Student: A phenylalanine projecting from a helix marks this site on the CheW-like domain of Helicobacter pylori sensor histidine kinase CheAY. How does our 73-residue minibinder sit around it?

Target sequence: IIQALLVGVQEEYYAIPLSSVLETVRISQDEIYTVDGKSVLRLRDEVLSLVRLSDIFKVDAILESNSDVYVVIIGLADQKIGVIVDYLIGQEEVVIKSLGYYLKNTRGIAGATVRGDGKITLIVDVGAMMDMAKS

Starting binder: HLSPDGEAFRGIVYAAALFVEEVSYKQIARQLGMLEDDGREFHAMFKEFDPDDEADHERIYDFAKERVEAARQ

In silico complex, binder last:
């Protein structure tokens, strides 16, 4: 099992391994800047690239006008990015089940867990997300 | 809605196949955007499925994508 941060995009939950989460912040849309067509956040003398989880997984974004933006800051080695999600749910222990061979065709996914209601929650591959954000 | 060409859609399809005894076909159909009857048929495919056959993997994905696209028309 692992500790994970559960986040929401529309009606779906996703799990981000807690070991990769540096912090979470709630910011205003006004704090997001565009540089060369890419969204960035200036946070404590750093400039972080931002990506939307909905864009990475090809999920329609929530369209409602919300002045608050939830950002999960993830890190791997000496690299950091911010991941924009629709909402934060909380920290939970999850039983990770490997997708094994099937992961060859599912970039960005480290595994899955089955919820008590019989739904699937996908566990994010942070390294792959870092690579996708650089594109 | 999940795009059938997206990684999350594929991940749920494959995870549902691997965990066929633990998932609810009704909830999986809702997650993917299938009609409930198609979800039941999808769930049943894995009971006759050869997990060592790569063609079966593509067949399951193709089934899910086709039914989701039809349901969203």
């Amino acid at each position: 099992i692992i500790q994970a941060l559960l986040v929401g995009v529309q009606e779906e939950y996703y799990a981000i391994p807690l070991s990769s989460v540096l912090e979470t912040v709630r910011i205003s849309q006004d704090e997001i800047y565009t540089v060369d067509g890419k969204s960035v956040l200036r946070l404590r003398d750093e400039v972080l690239s931002l990506v939307r989880l909905s864009d990475i997984f090809k999920v329609d974004a929530i369209l409602e006008s919300n002045s608050d933006v939830y950002v999960v800051i993830i890190g791997l080695a000496d690299q950091k990015i911010g991941v924009i999600v629709d909402y934060l749910i909380g920290q939970e222990e999850v039983v990770i089940k490997s997708l094994g061979y099937y992961l060859k065709n599912t970039r960005g996914i480290a595994g899955a867990t089955v919820r008590g209601d019989g739904k699937i929650t996908l566990i994010v591959d942070v390294g792959a997300m870092m690579d996708m954000a650089k594109s | 809605h999940l795009s059938p060409d997206g990684e999350a859609f594929r991940g749920i399809v494959y995870a549902a196949a691997l965990f066929v005894e633990e998932v609810s076909y009704k909830q999986i159909a809702r997650q993917l955007g299938m009609l409930e009857d198609d979800g039941r048929e999808f769930h049943a495919m894995f009971k006759e499925f050869d997990p060592d056959d790569e063609a079966d993997h593509e067949r399951i994905y193709d089934f899910a994508k086709e039914r989701v696209e039809a349901a969203r028309q």

Tutor: All structures and outcomes here are computed predictions, not experimental measurements. That phenylalanine, target F57, meets binder E7 and A8. The binder's first helix also covers target L99, Y102, I120 and L122, while its N-terminus pairs with the backbone of target K58 and D60.

Student: What does H1Q do to the binder?

Tutor: It probably ranks worse than the start, which stays the current lead. Histidine makes a backbone hydrogen bond with target D60, whereas glutamine only grazes that loop.

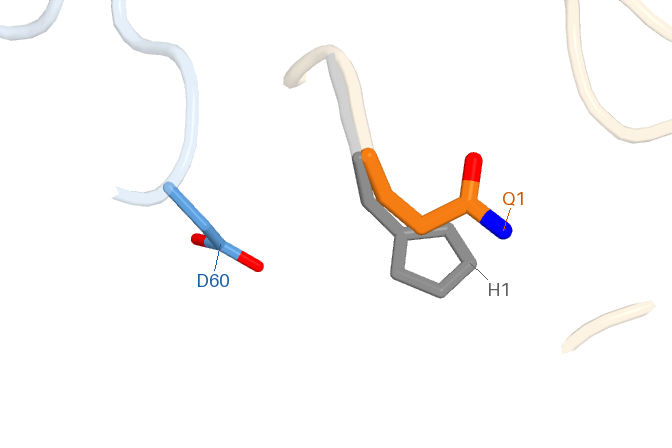
H1Q beside target D60, with the old side chain gray, the new one orange and target residues blue. The close-ups each come from a single predicted structure, whose polar contacts are dashed; a bond that most other predictions lack is treated as absent in the text.

Student: And S3Q, E7P and Y14F together?

Tutor: This variant ranks better and becomes the current lead. Binder Q3 keeps the backbone bond to target K58 and adds a hydrogen bond to target D60. Proline gives up glutamate's bond to target R107 but rests against target F57, K58 and T106. Binder F14 keeps tyrosine's partners. No single change can take the credit.

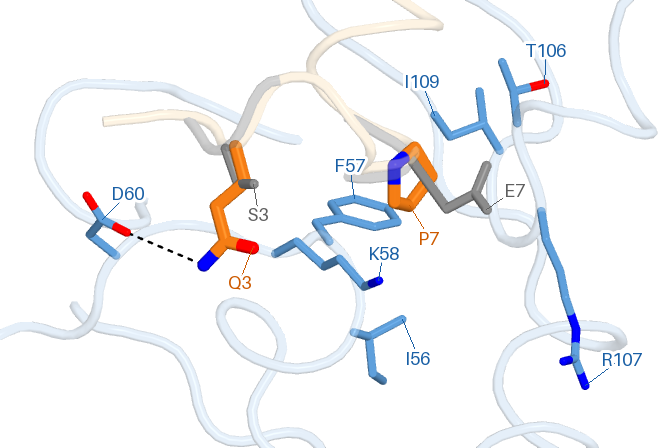
E7P and S3Q near target F57, K58, D60, T106 and R107.

Student: Building on that, what about L2I, P7E and F14K?

Tutor: The ranking hardly moves, so the lead stays. Binder I2 trades target V59 for target E12, glutamate regains the target R107 backbone, and lysine hydrogen-bonds to target Y102 and T106. Polar bonds may offset the lost packing.

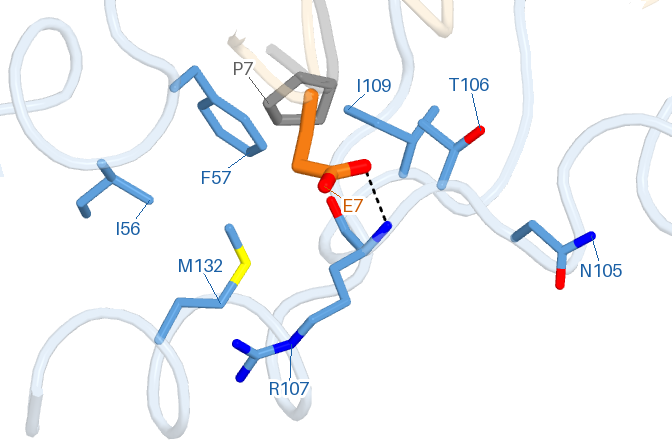
P7E near target F57, T106 and R107.

Student: How do Q3E, G11N and A16L fare?

Tutor: They are predicted to weaken binding greatly. Binder E3 loses its hydrogen bonds and puts negative charge near target D60. Asparagine presses into target L99, Y102, T106, I109 and L122, where glycine hardly makes contact, and leucine meets target I120. Repulsion and crowding are both plausible causes.

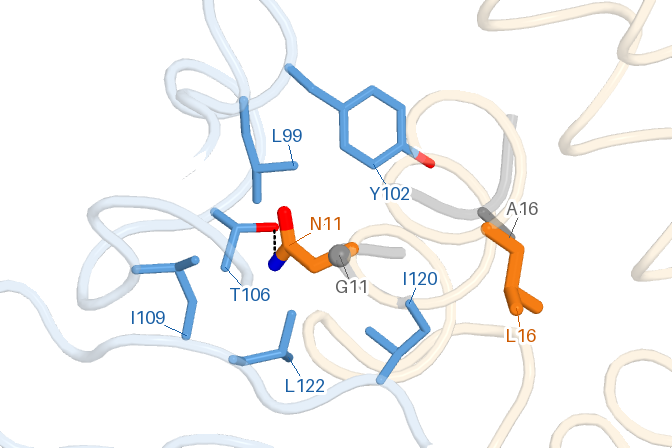
G11N and A16L among target L99, Y102, T106, I109, I120 and L122.

Student: What about F19E alone?

Tutor: It ranks about level with the current lead. Glutamate lies against target K97 and V114 just as phenylalanine does, suggesting that the ring is dispensable.

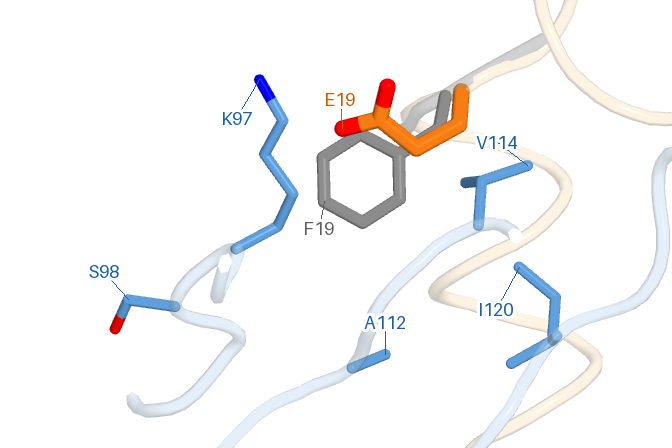
F19E beside target K97 and V114.

Student: And D5R, V23Q and Q31D?

Tutor: That variant ranks far worse. Binder Q31 hydrogen-bonds to target E12 and the target I120 backbone; the shorter aspartate loses both bonds and may be repelled by that glutamate. Binder Q23 loses target V114 and sets a polar group on hydrophobic surface, while binder R5 finds no lasting partner.

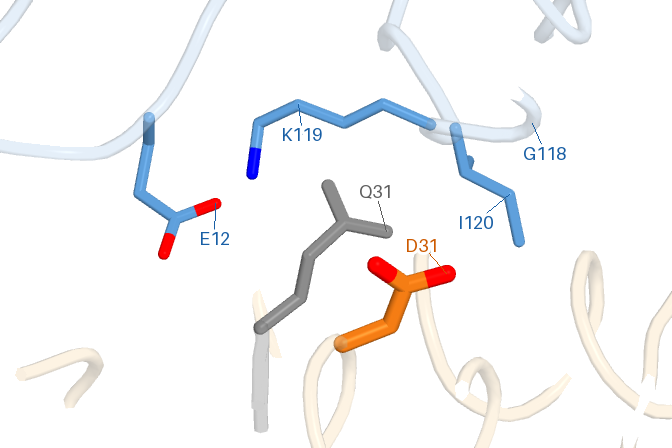
Q31D near target E12, K119 and I120.

Student: What happens with H1L, Q3W and F19D?

Tutor: Predicted binding diminishes. Leucine keeps the backbone bond to target D60 and aspartate gains a salt bridge with target K97, but tryptophan drops glutamine's hydrogen bond to target D60. Binder A8 also leaves target F57. These losses may outweigh the new bridge.

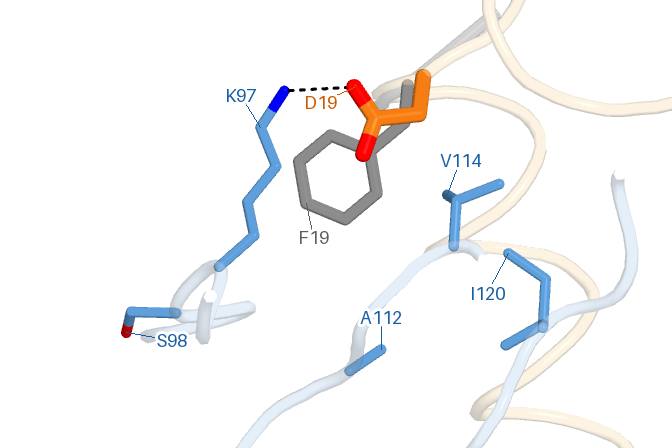
F19D beside target K97 and V114.

Student: What does Q31V do by itself?

Tutor: It is predicted to weaken binding. Valine still touches target E12, but its side chain cannot hydrogen-bond to that residue or to the target I120 backbone. This isolated change suggests that glutamine's reach and amide group matter.

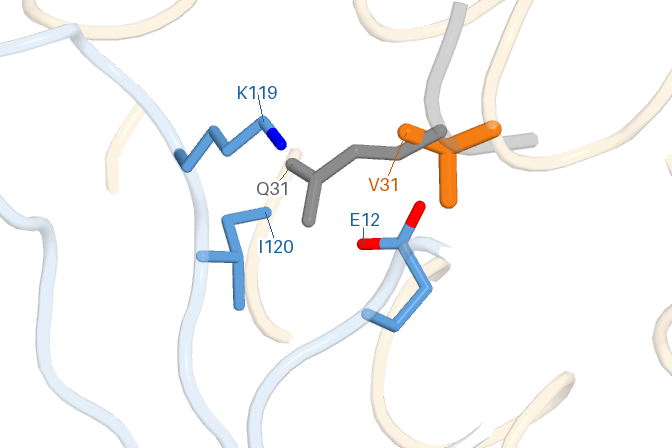
Q31V near target E12, K119 and I120.

Student: And H1Y?

Tutor: There is no clear change in rank. Tyrosine preserves the backbone bond to target D60, a kind of bond that many residues can supply.

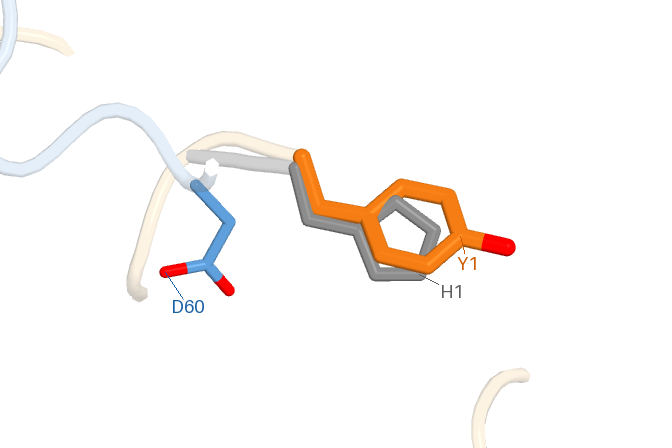
H1Y beside target D60.

Student: How about A8F, G11L and L18I?

Tutor: They are predicted to diminish binding sharply. Binder F8 and L11 gain contacts around target T106, yet binder I18 scarcely reaches target L99, and the N-terminus loses its backbone pairing with target K58 and D60. The added bulk may lever the binder out of position.

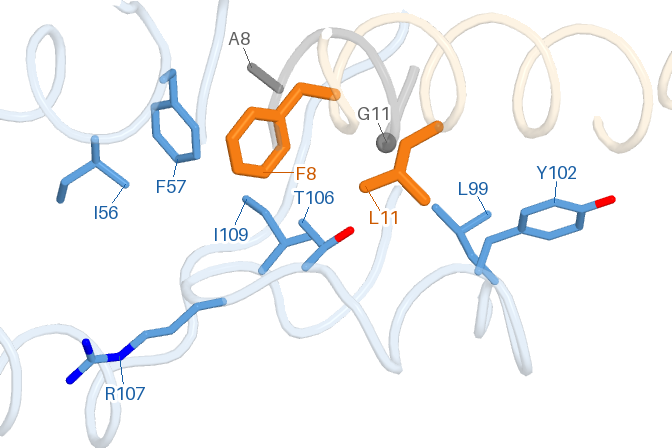
A8F and G11L among target F57, L99, Y102, T106 and I109.

Student: What comes of H1Y, R10S and P51K?

Tutor: The variant roughly ties with the current lead. Tyrosine reaches target I62, serine hydrogen-bonds to target N105, and lysine bonds to target Y102. Binder F14 and L18 lose their hold on that same target tyrosine, perhaps cancelling the gains.

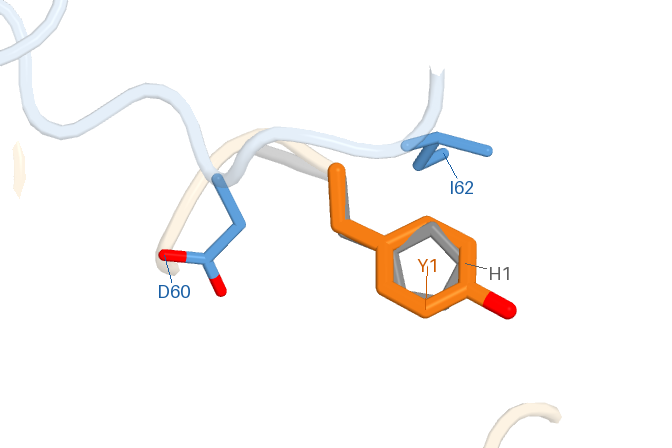
H1Y beside target D60 and I62.

Student: And P7M, F49W and E58N?

Tutor: This one ranks worse. Methionine keeps target F57 but exchanges target K58 and T106 for target R107 and M132. Binder position 49 shifts from target Y102 to target L103, and position 58 stays off the interface. The contacts do not single out a cause.

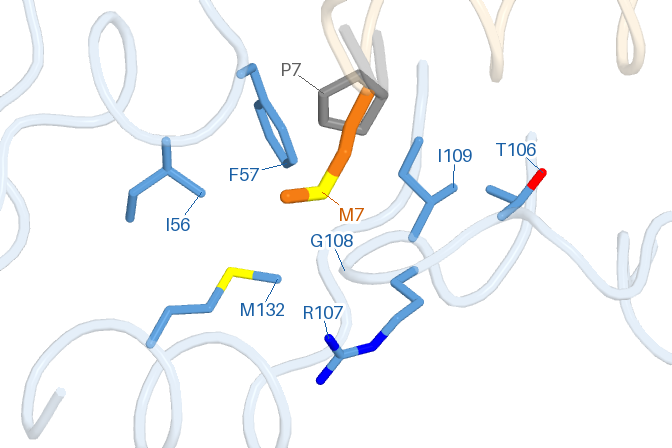
P7M near target F57, R107 and M132.

Student: What about H1R, Q27L and D52V?

Tutor: Predicted binding is essentially unchanged. Arginine adds a salt bridge with target D60 and touches target I62, while leucine loses target K119. Valine, like the aspartate before it, rests on target Y101.

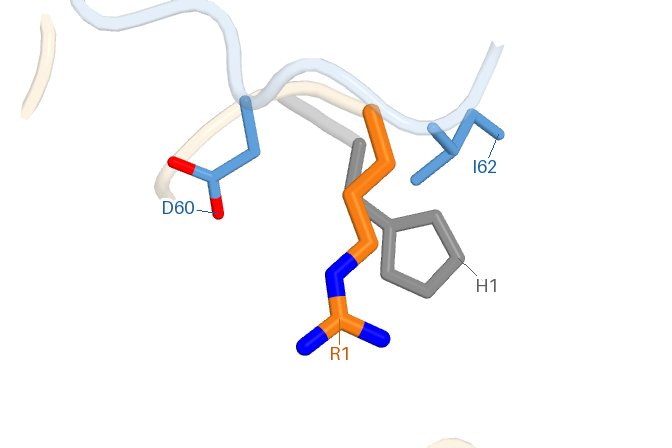
H1R beside target D60 and I62.

Student: And H1Q, Q3R and Q27F?

Tutor: Again the rank is about the same. Binder Q1 holds the backbone bond to target D60 this time, and binder R3 replaces a hydrogen bond to that aspartate with a salt bridge. Phenylalanine keeps target K119 but loses target G118. A new salt bridge does not guarantee a gain.

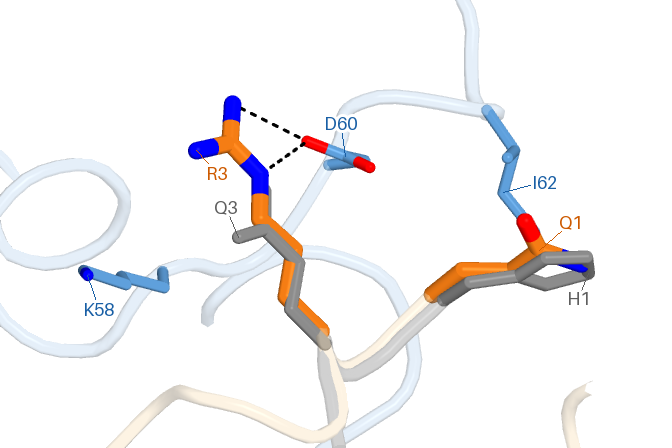
Q3R and H1Q near target K58, D60 and I62.

Student: What does H1R do alone?

Tutor: It is predicted to strengthen binding, and joins the current lead. Arginine retains the backbone bond to target D60 and lies against target I62. Its charge may suit the nearby aspartate, although no salt bridge appears here. Earlier variants also reach target I62 without improving, so their accompanying changes may mask a benefit.

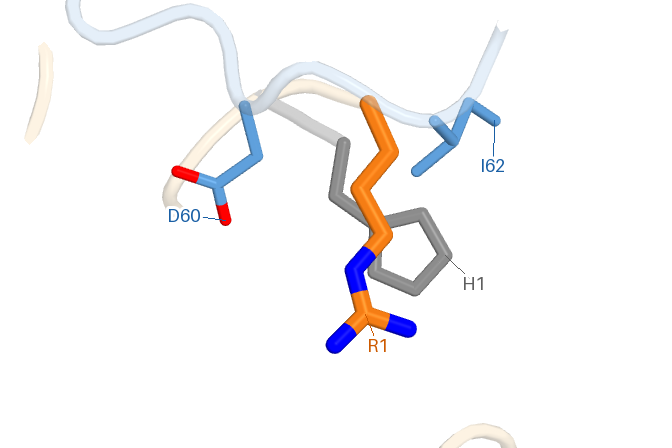
H1R next to target D60 and I62.

Student: From there, how do F46A, D50N and R67A fare?

Tutor: They rank far worse, and the binder has no reliable predicted placement. None of the original residues steadily touches the target, so contacts offer no explanation; a disturbed binder fold is one possibility.

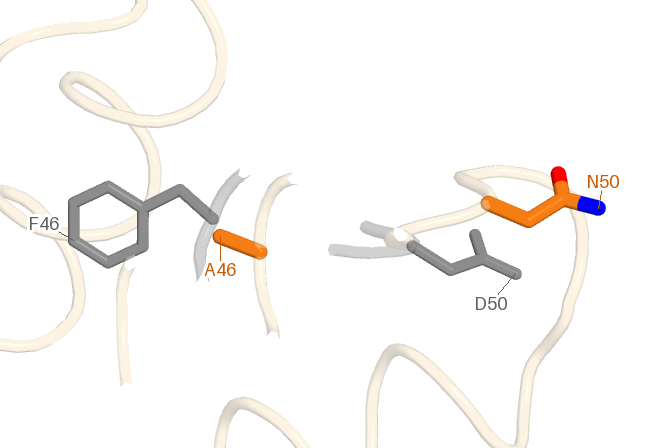
F46A and D50N, with no target residue close enough to draw.

Student: What about G11D, S24L and D52M?

Tutor: Expected binding weakens greatly. Aspartate hydrogen-bonds to target T106 but pushes charge against hydrophobic target L103, I109 and L122, which is probably costly. Binder L24 loses serine's backbone bond to target G118, while methionine settles against target Y101 and Y102. Binder R1 also loses its backbone bond to target D60.

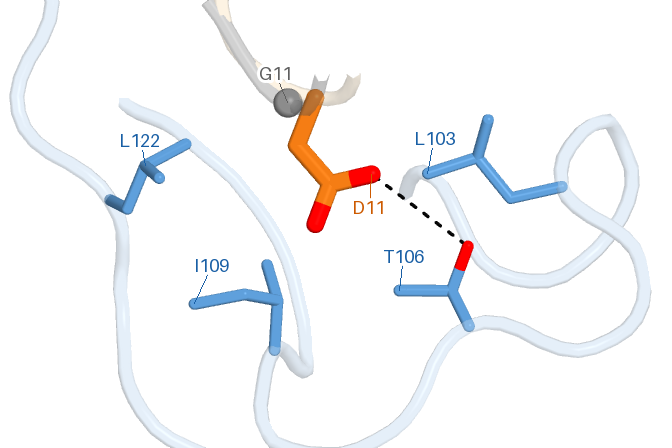
G11D among target L103, T106, I109 and L122.

Student: And E21D, I60L and V68A?

Tutor: They make little difference to the ranking, and the current lead stands. These binder positions have no lasting target contact before or after the changes.

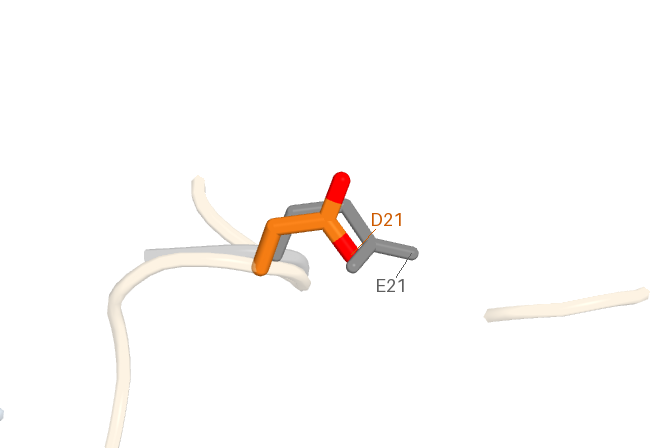
E21D, with no target residue within drawing range.

Student: What do F46A, K65R and E69L give?

Tutor: They are predicted to boost binding slightly, making this the current lead. All three sit off the interface, and although binder R10 regains target N105, the contacts do not explain the gain. F46A is evidently tolerated in this combination, despite its part in a much poorer variant.

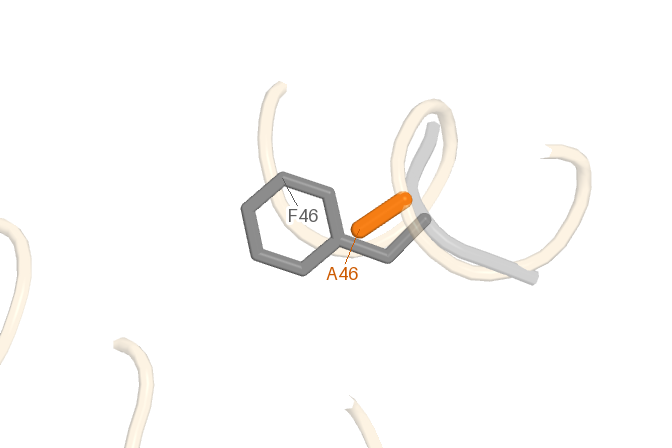
F46A, with no target residue near enough to show.

Student: Which design is best overall?

Tutor: That last variant, which ranks far better than the start and has a confidently predicted interface. It carries H1R, S3Q, E7P, Y14F, F46A, K65R and E69L.

Final binder: RLQPDGPAFRGIVFAAALFVEEVSYKQIARQLGMLEDDGREFHAMAKEFDPDDEADHERIYDFARERVLAARQ

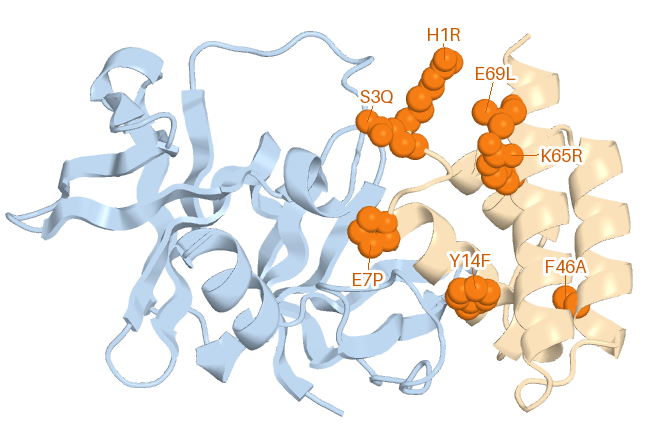
The final complex, with the target pale blue, the binder pale orange and side chains that differ from the start as orange spheres.

Student: So what does this target want from a binder?

Tutor: The predictions favor an N-terminus whose backbone pairs with target K58 and D60, with arginine at binder position 1 and a hydrogen-bond donor such as glutamine at 3. Along the first helix they favor compact residues at 7 and 8 against target F57, and glycine at 11. The best design covers target L99, L103, I120 and L122 with hydrophobic side chains at 12, 14, 15 and 18, and keeps binder S24 bonded to the target G118 backbone. Glutamine is favored at 31, bridging target E12 and I120, while position 19 accepts either phenylalanine or glutamate.

They disfavor shorter side chains at 31 and, less certainly, negative charge at 3. Larger residues at 11 also look best avoided: every variant replacing that glycine ranks far worse, though each carries other changes too.